The target was mannose-6-phosphate isomerase from Cyanobacteriota.

Target sequence: MSEIKRVIRPWGWYEDLGSGQGYKLKRLLIRQGQRLSLQRHQHRSENWTVAEGSGELFCHGQWSNVLAGDTLHIPKGAIHRASGGAGDLLIIEVQHGSILEESDIERLEDDFGRVLR

Starting nanobody, numbered sequentially and not by an antibody scheme: DVQLVESGGGLVQAGGSLRLSCAASGFTVGDNSMYWGRQAPGKGREWVSGISKGGDDAAYASSVKGRFTISRDNAKNTLYLQMNNLKPEDTALYYCAKRKYGLQPSNPGENFYYWGQGTQVTVSS

Predicted structure:
Amino acid sequence: MSEIKRVIRPWGWYEDLGSGQGYKLKRLLIRQGQRLSLQRHQHRSENWTVAEGSGELFCHGQWSNVLAGDTLHIPKGAIHRASGGAGDLLIIEVQHGSILEESDIERLEDDFGRVLR
Amino acid sequence: DVQLVESGGGLVQAGGSLRLSCAASGFTVGDNSMYWGRQAPGKGREWVSGISKGGDDAAYASSVKGRFTISRDNAKNTLYLQMNNLKPEDTALYYCAKRKYGLQPSNPGENFYYWGQGTQVTVSS
């Protein structure tokens, strides 16, 4: 069993929980009051399930409030974001696509100055 | 068909209390995350409170935390919002909502919720 590596980010952390051909499973913790970059992916779709906590998810042009058990499907190319709420927001993310690497992240806005040129 | 019918609104003096009800049909309230939202005149709809499908978790907007309590009665398939210490700024049309699970939007801007028609709450100073 591979050791799970936690990758620290300004908004919290993520962990790669496993992968296979055409899919990857991640767990993301977004700290209270923090948010992911506004982003999209050219080569993958994502499914988000809120495992713990509360917050807001952005997709399809609008924000929605979420609690544990809520889900969101993010189609390939869709602009999306997640934000922690009154506490931390824990998301289970399943990615599907041909390229499942960090290089497929296009950041459109970022609270931490990570927008690439 | 999903239907949500709110009731219990009215005119109340500041500091007073109201209890809103949302009768649901076409689905089981206890198996779904349920929400209250509100819309004041000339403003967009804002989220007020939510309760998880297991009923173990509730969350509140900061403006109402400590004053409002979300609850449900699974036997009556009904969602409630107890509103205490009401303020004039709580004046709004109040809606209950069910989040659309598993829905893949066909169009930009598609709503994530089924909403009721709302019940008016007016708080006089």

All structures and outcomes here came from computational prediction, and none was measured in a lab.

## Variant 1: Y35G

Y35G, in the binder's CDR1, was predicted to be harmful. The tyrosine had rested on target L67 and hydrogen-bonded to target D70 and the backbone of N65. With glycine, the binder could not be placed reliably, probably because nothing remained to supply either the ring's packing or the hydroxyl's bonds.

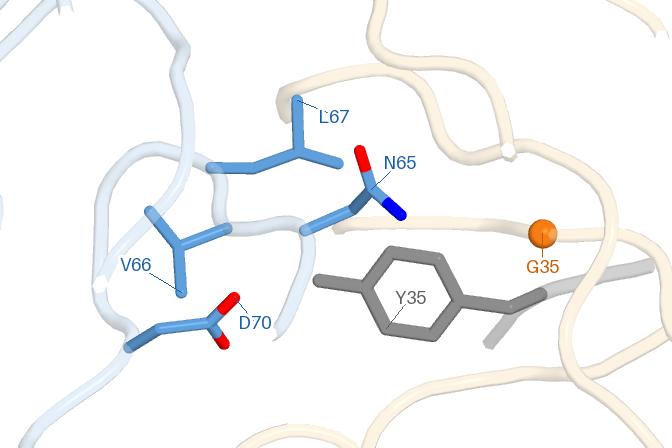
Y35G beside target N65, L67 and D70, with the old side chain gray, the new residue orange and the target blue. Dashes in these pictures mark polar contacts in a single prediction; the discussion ignores those that don't recur across predictions.

## Variant 2: S33H/Y101P

Pairing S33H in CDR1 with Y101P in CDR3 was also predicted to be harmful. Binder S33 had hydrogen-bonded to target D70, while Y101 only grazed target G69 and T71. No dependable pose emerged. Histidine may have fitted poorly, or proline may have bent the loop, but the two effects could not be separated.

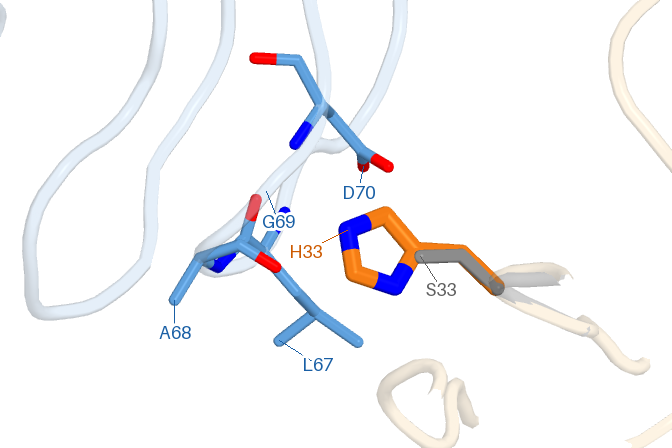
S33H near target L67, A68, G69 and D70, with the variant laid onto the earlier pose.

## Variant 3: R99N/N111S

The prediction for R99N/N111S, both in CDR3, was harmful. Binder R99 had lain against target D70 and hydrogen-bonded to target S64 and the T71 backbone, whereas N111 hardly reached target Q62. The variant's placement was uncertain. Losing a long, positive side chain beside an aspartate seemed the likelier cause, although neither change was tested alone.

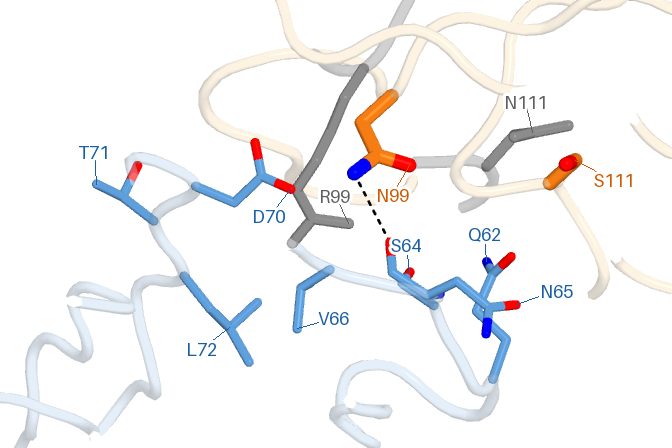
R99N/N111S with target Q62, S64, D70 and T71.

## Variant 4: F112W

Enlarging a CDR3 ring with F112W was predicted to do harm. The phenylalanine had nestled among target H60, Q62, S64 and L72. Tryptophan gave no convincing complex, suggesting that the bulkier indole did not suit that space.

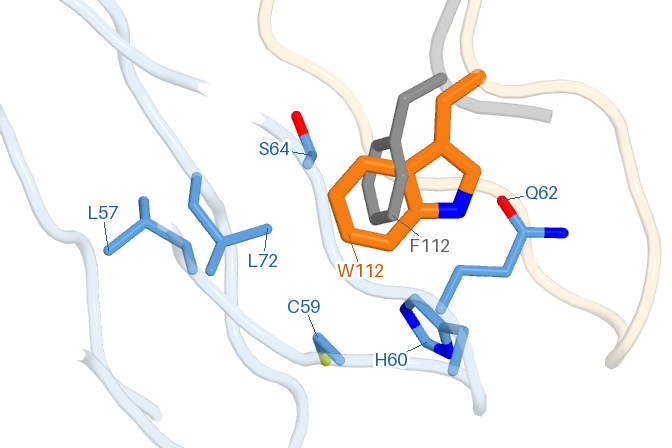
F112W among target H60, Q62, S64 and L72.

## Variant 5: Y101P/G109F

Together, the CDR3 changes Y101P/G109F were predicted to be harmful. Binder Y101 had made only glancing contact, and G109 had shared a main-chain hydrogen bond with target H60. Without a trustworthy pose, neither change could be blamed. Y101P had now appeared in two unfavorable variants, however, raising the suspicion that proline constrained the loop badly.

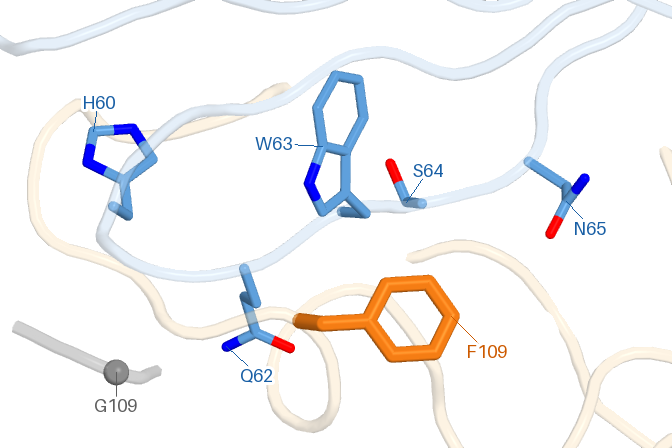
G109F near target H60, Q62 and S64, with the variant laid onto the earlier pose.

## Variant 6: F112V

F112V came out as harmful in the prediction. Valine is hydrophobic but short and branched, and it probably could not span the target surface from H60 to L72 as the binder's ring had. Again the complex was poorly defined. With a larger and a smaller replacement both disfavored, the position appeared sensitive to shape, and the starting design remained the running best.

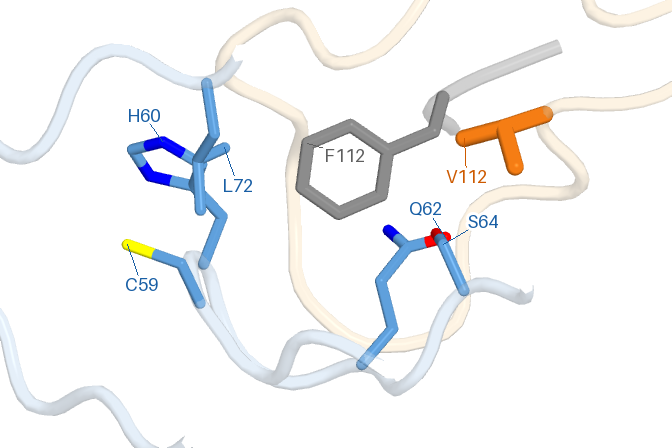
F112V among target H60, Q62, S64 and L72.

## Variant 7: S33N/P105A

S33N in CDR1, combined with P105A in CDR3, was predicted to be helpful. Binder N33 kept serine's hydrogen bond to target D70, and its longer side chain also reached the backbone of target A68 and lay against L67. Where binder P105 had simply leaned on target H60, A105 hydrogen-bonded to it through the backbone, as did neighboring S106. Replacing proline frees an amide NH and relaxes the chain, which may have allowed this.

Elsewhere, binder R99 gained contact with target V66, and Y35 lost its bond to the target N65 backbone. Either change could have supplied the benefit, and both were carried forward in the new running best.

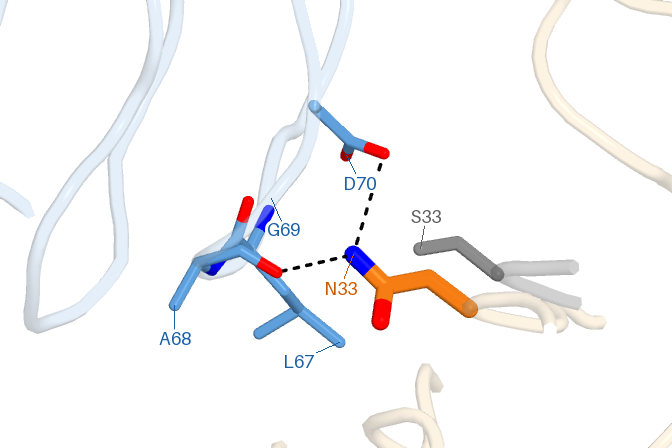
S33N beside target L67, A68, G69 and D70.

## Variant 8: G109R/N111D

Adding charges to CDR3 with G109R/N111D was predicted to be harmless, with no real gain. In the running best, binder G109 only brushed target H60 and Q62, and arginine found no lasting partner. D111 stayed at the fringe of target Q62, like the asparagine before it. Target H60 gained packing from binder P108 but lost its bond to S106, perhaps an even trade. The changes were not kept.

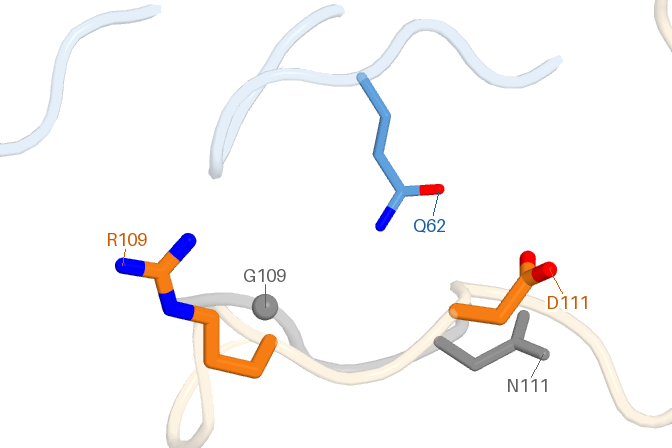
G109R/N111D with target Q62.

## Variant 9: R99H/P108Q

R99H/P108Q, in CDR3, was predicted to be harmful. Binder H99 still touched target V66 and D70, but exchanged arginine's hydrogen bonds to target S64 and T71 for bonds to D70 and the N65 backbone. Q108, like the proline, scarcely met target H60.

The effects spread: binder L103 gained contacts with target S64, T71 and L72, while Y35 lost a bond to the target L67 backbone, S106 its bond to target H60, and F112 its packing on target L72. With gains and losses so mixed, the contacts did not clearly explain the result.

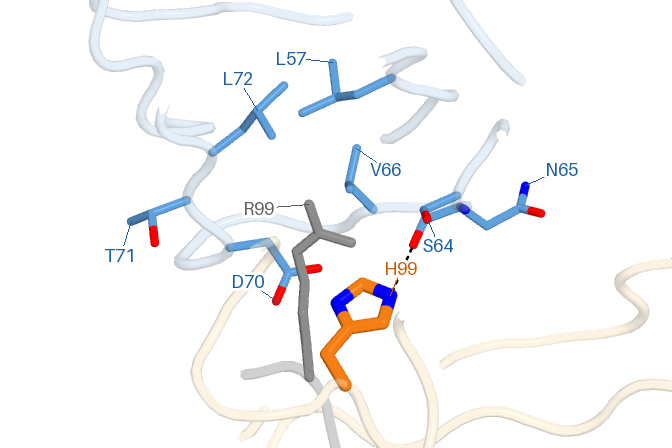
R99H with target S64, N65, V66, D70 and T71.

## Variant 10: K53R

The conservative CDR2 change K53R was predicted to be neutral. Neither lysine nor arginine held a steady contact with the target, so the interface presumably had little way to tell them apart. The running best kept K53.

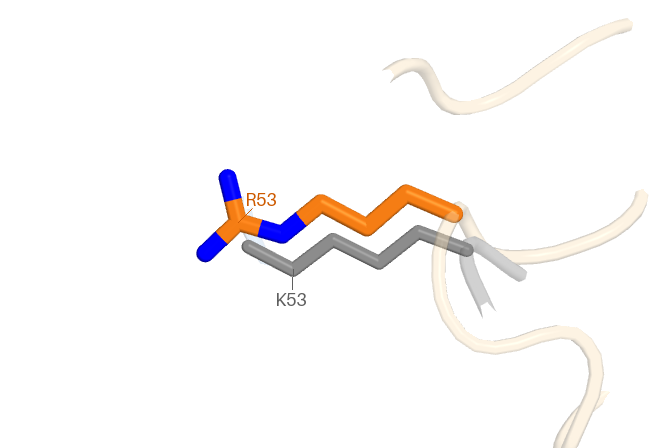
K53R, with no target residue near enough to be drawn.

## Variant 11: N107D

N107D, in CDR3, made no appreciable difference and was predicted to be harmless. The asparagine had only skimmed target H60, and the similarly sized aspartate made no persistent contact. There seemed little to lose here, and the running best stayed as it was.

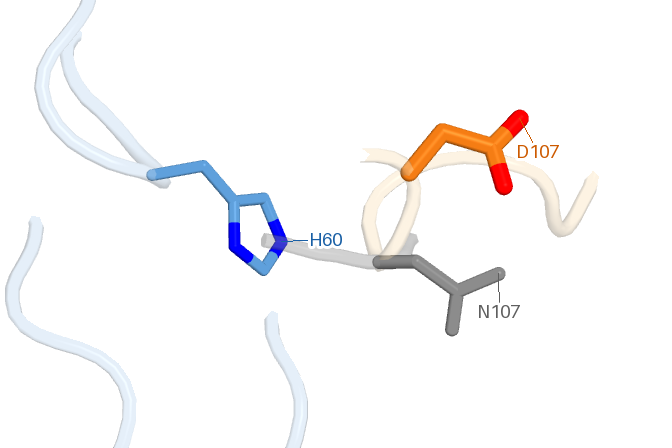
N107D near target H60.

## Variant 12: R99L/Y113H

The CDR3 pair R99L/Y113H was predicted to be severely harmful. Leucine could offer neither arginine's charge beside target D70 nor its side-chain hydrogen bonds. Binder Y113 had lain on target S64 and bonded to the N65 backbone, a reach that histidine may have lacked. No reliable pose remained. Every variant replacing R99 had fared worse, though always with a second change present.

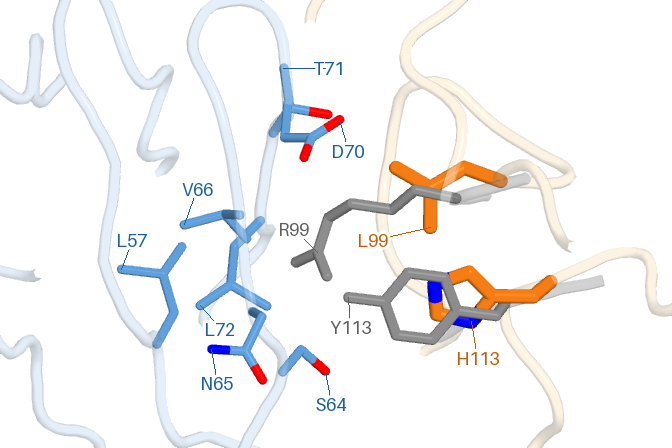
R99L/Y113H with target S64, N65, V66, D70 and T71.

## Variant 13: N107D/G109F

N107D/G109F, in CDR3, was predicted to be strongly helpful and became the running best. Binder D107 remained marginal to target H60, but F109 laid its ring across target Q62 and S64, covering strand surface that glycine could not. The framework joined in: the binder R45 backbone bonded to target Q62, and W47 to target E56. Binder Y35 gained packing on target N65 but lost its bond to the L67 backbone, and R99 let go of target S64 and V66.

Since N107D alone had been neutral on the same background, the phenylalanine most likely drove the gain. Its poor showing in variant 5 could have reflected the accompanying Y101P or the absence of S33N/P105A.

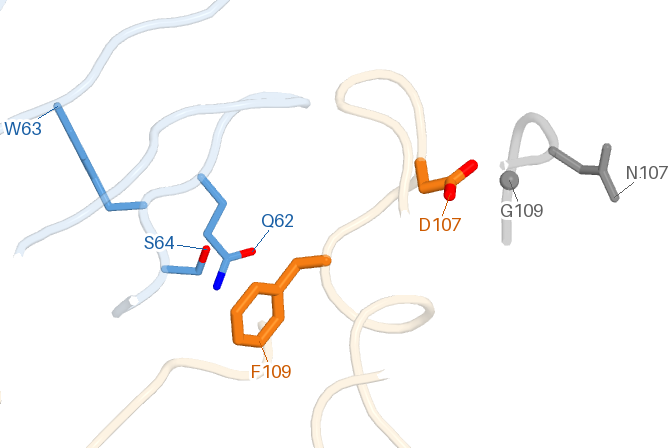
N107D/G109F with target Q62, W63 and S64, with the old binder laid onto the new pose.

## Variant 14: N33P/A105S

Substantial harm was predicted for N33P/A105S, spanning CDR1 and CDR3. Binder N33 had engaged target L67, A68 and D70. A105 by now sat against target L72 and I74, pairing its backbone with that of H73. Proline would remove asparagine's hydrogen-bonding groups, and serine would bring a hydroxyl to a hydrophobic patch. Either could explain why the binder no longer had a well-defined position.

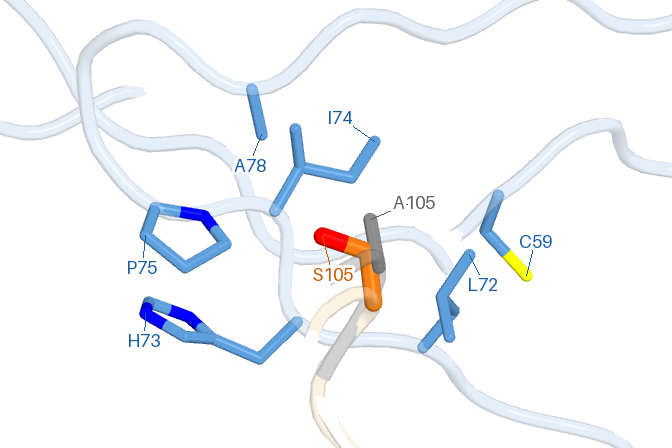
A105S near target C59, L72, H73 and I74.

## Variant 15: Y35H

Y35H, in CDR1, was predicted to be harmful. Histidine preserved the contact with target L67 but gave up tyrosine's packing on N65 and hydrogen bond to D70. The framework bonds from binder R45 and W47 also disappeared, although F112 regained target L72 and Y113 bonded to the target N65 backbone. Taken with Y35G, this suggested that the site needed tyrosine's full length and hydroxyl.

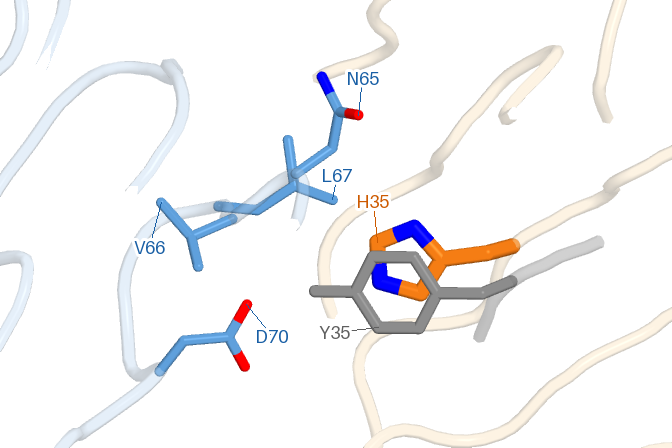
Y35H beside target N65, L67 and D70.

## Variant 16: L103I

L103I, in CDR3, was predicted to be helpful and was kept. The leucine had held target H73 through a main-chain hydrogen bond. Isoleucine retained that bond and added packing against target L72. Branching nearer the backbone probably put hydrophobic bulk where it could meet the target, and may also have favored an extended conformation alongside the strand.

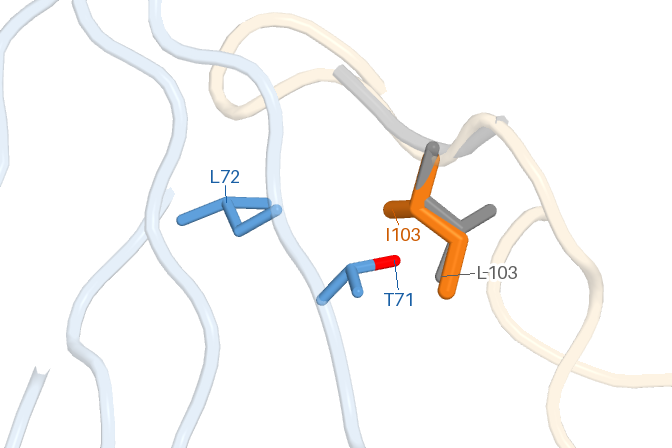
L103I beside target T71 and L72.

## The final design and what the target wants

The best design overall carried S33N/L103I/P105A/N107D/G109F. It was predicted to be far better than the start, with a confidently modelled interface.

Final sequence: DVQLVESGGGLVQAGGSLRLSCAASGFTVGDNNMYWGRQAPGKGREWVSGISKGGDDAAYASSVKGRFTISRDNAKNTLYLQMNNLKPEDTALYYCAKRKYGIQASDPFENFYYWGQGTQVTVSS

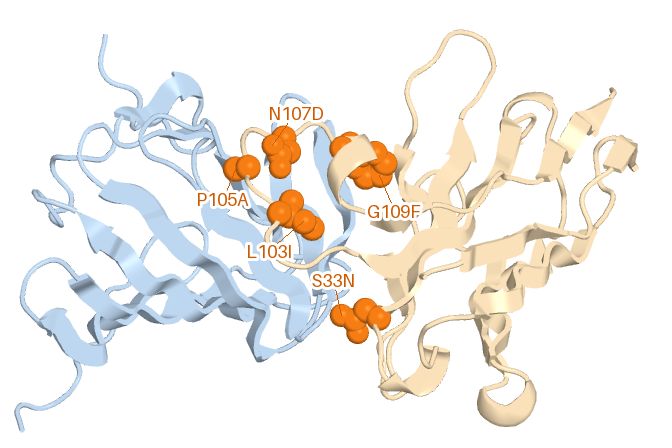
The whole final complex, with the target pale blue, the binder pale orange and side chains that differ from the start as orange spheres.

The predictions favored a binder that met the target's exposed strands with both hydrogen bonds and close packing. Around target L67 and D70, that meant asparagine at binder position 33 and tyrosine at 35, with arginine at 99 lying against D70 and reaching the target T71 backbone. Along target L72 to I74, they favored a beta-branched hydrophobic residue at binder 103 and probably a small nonpolar one at 105, both with backbones free to pair with target H73. Phenylalanine suited binder 109, over target Q62 and S64, and also 112, which ended up against target C59. Framework R45 and W47 extended the interface.

The predictions argued against shortening binder Y35 or resizing F112. On the weaker evidence of paired changes, they also disfavored replacing R99 or putting proline at 33 or 101. The substitutions tried at peripheral binder positions 53, 107 and 111 showed no benefit of their own.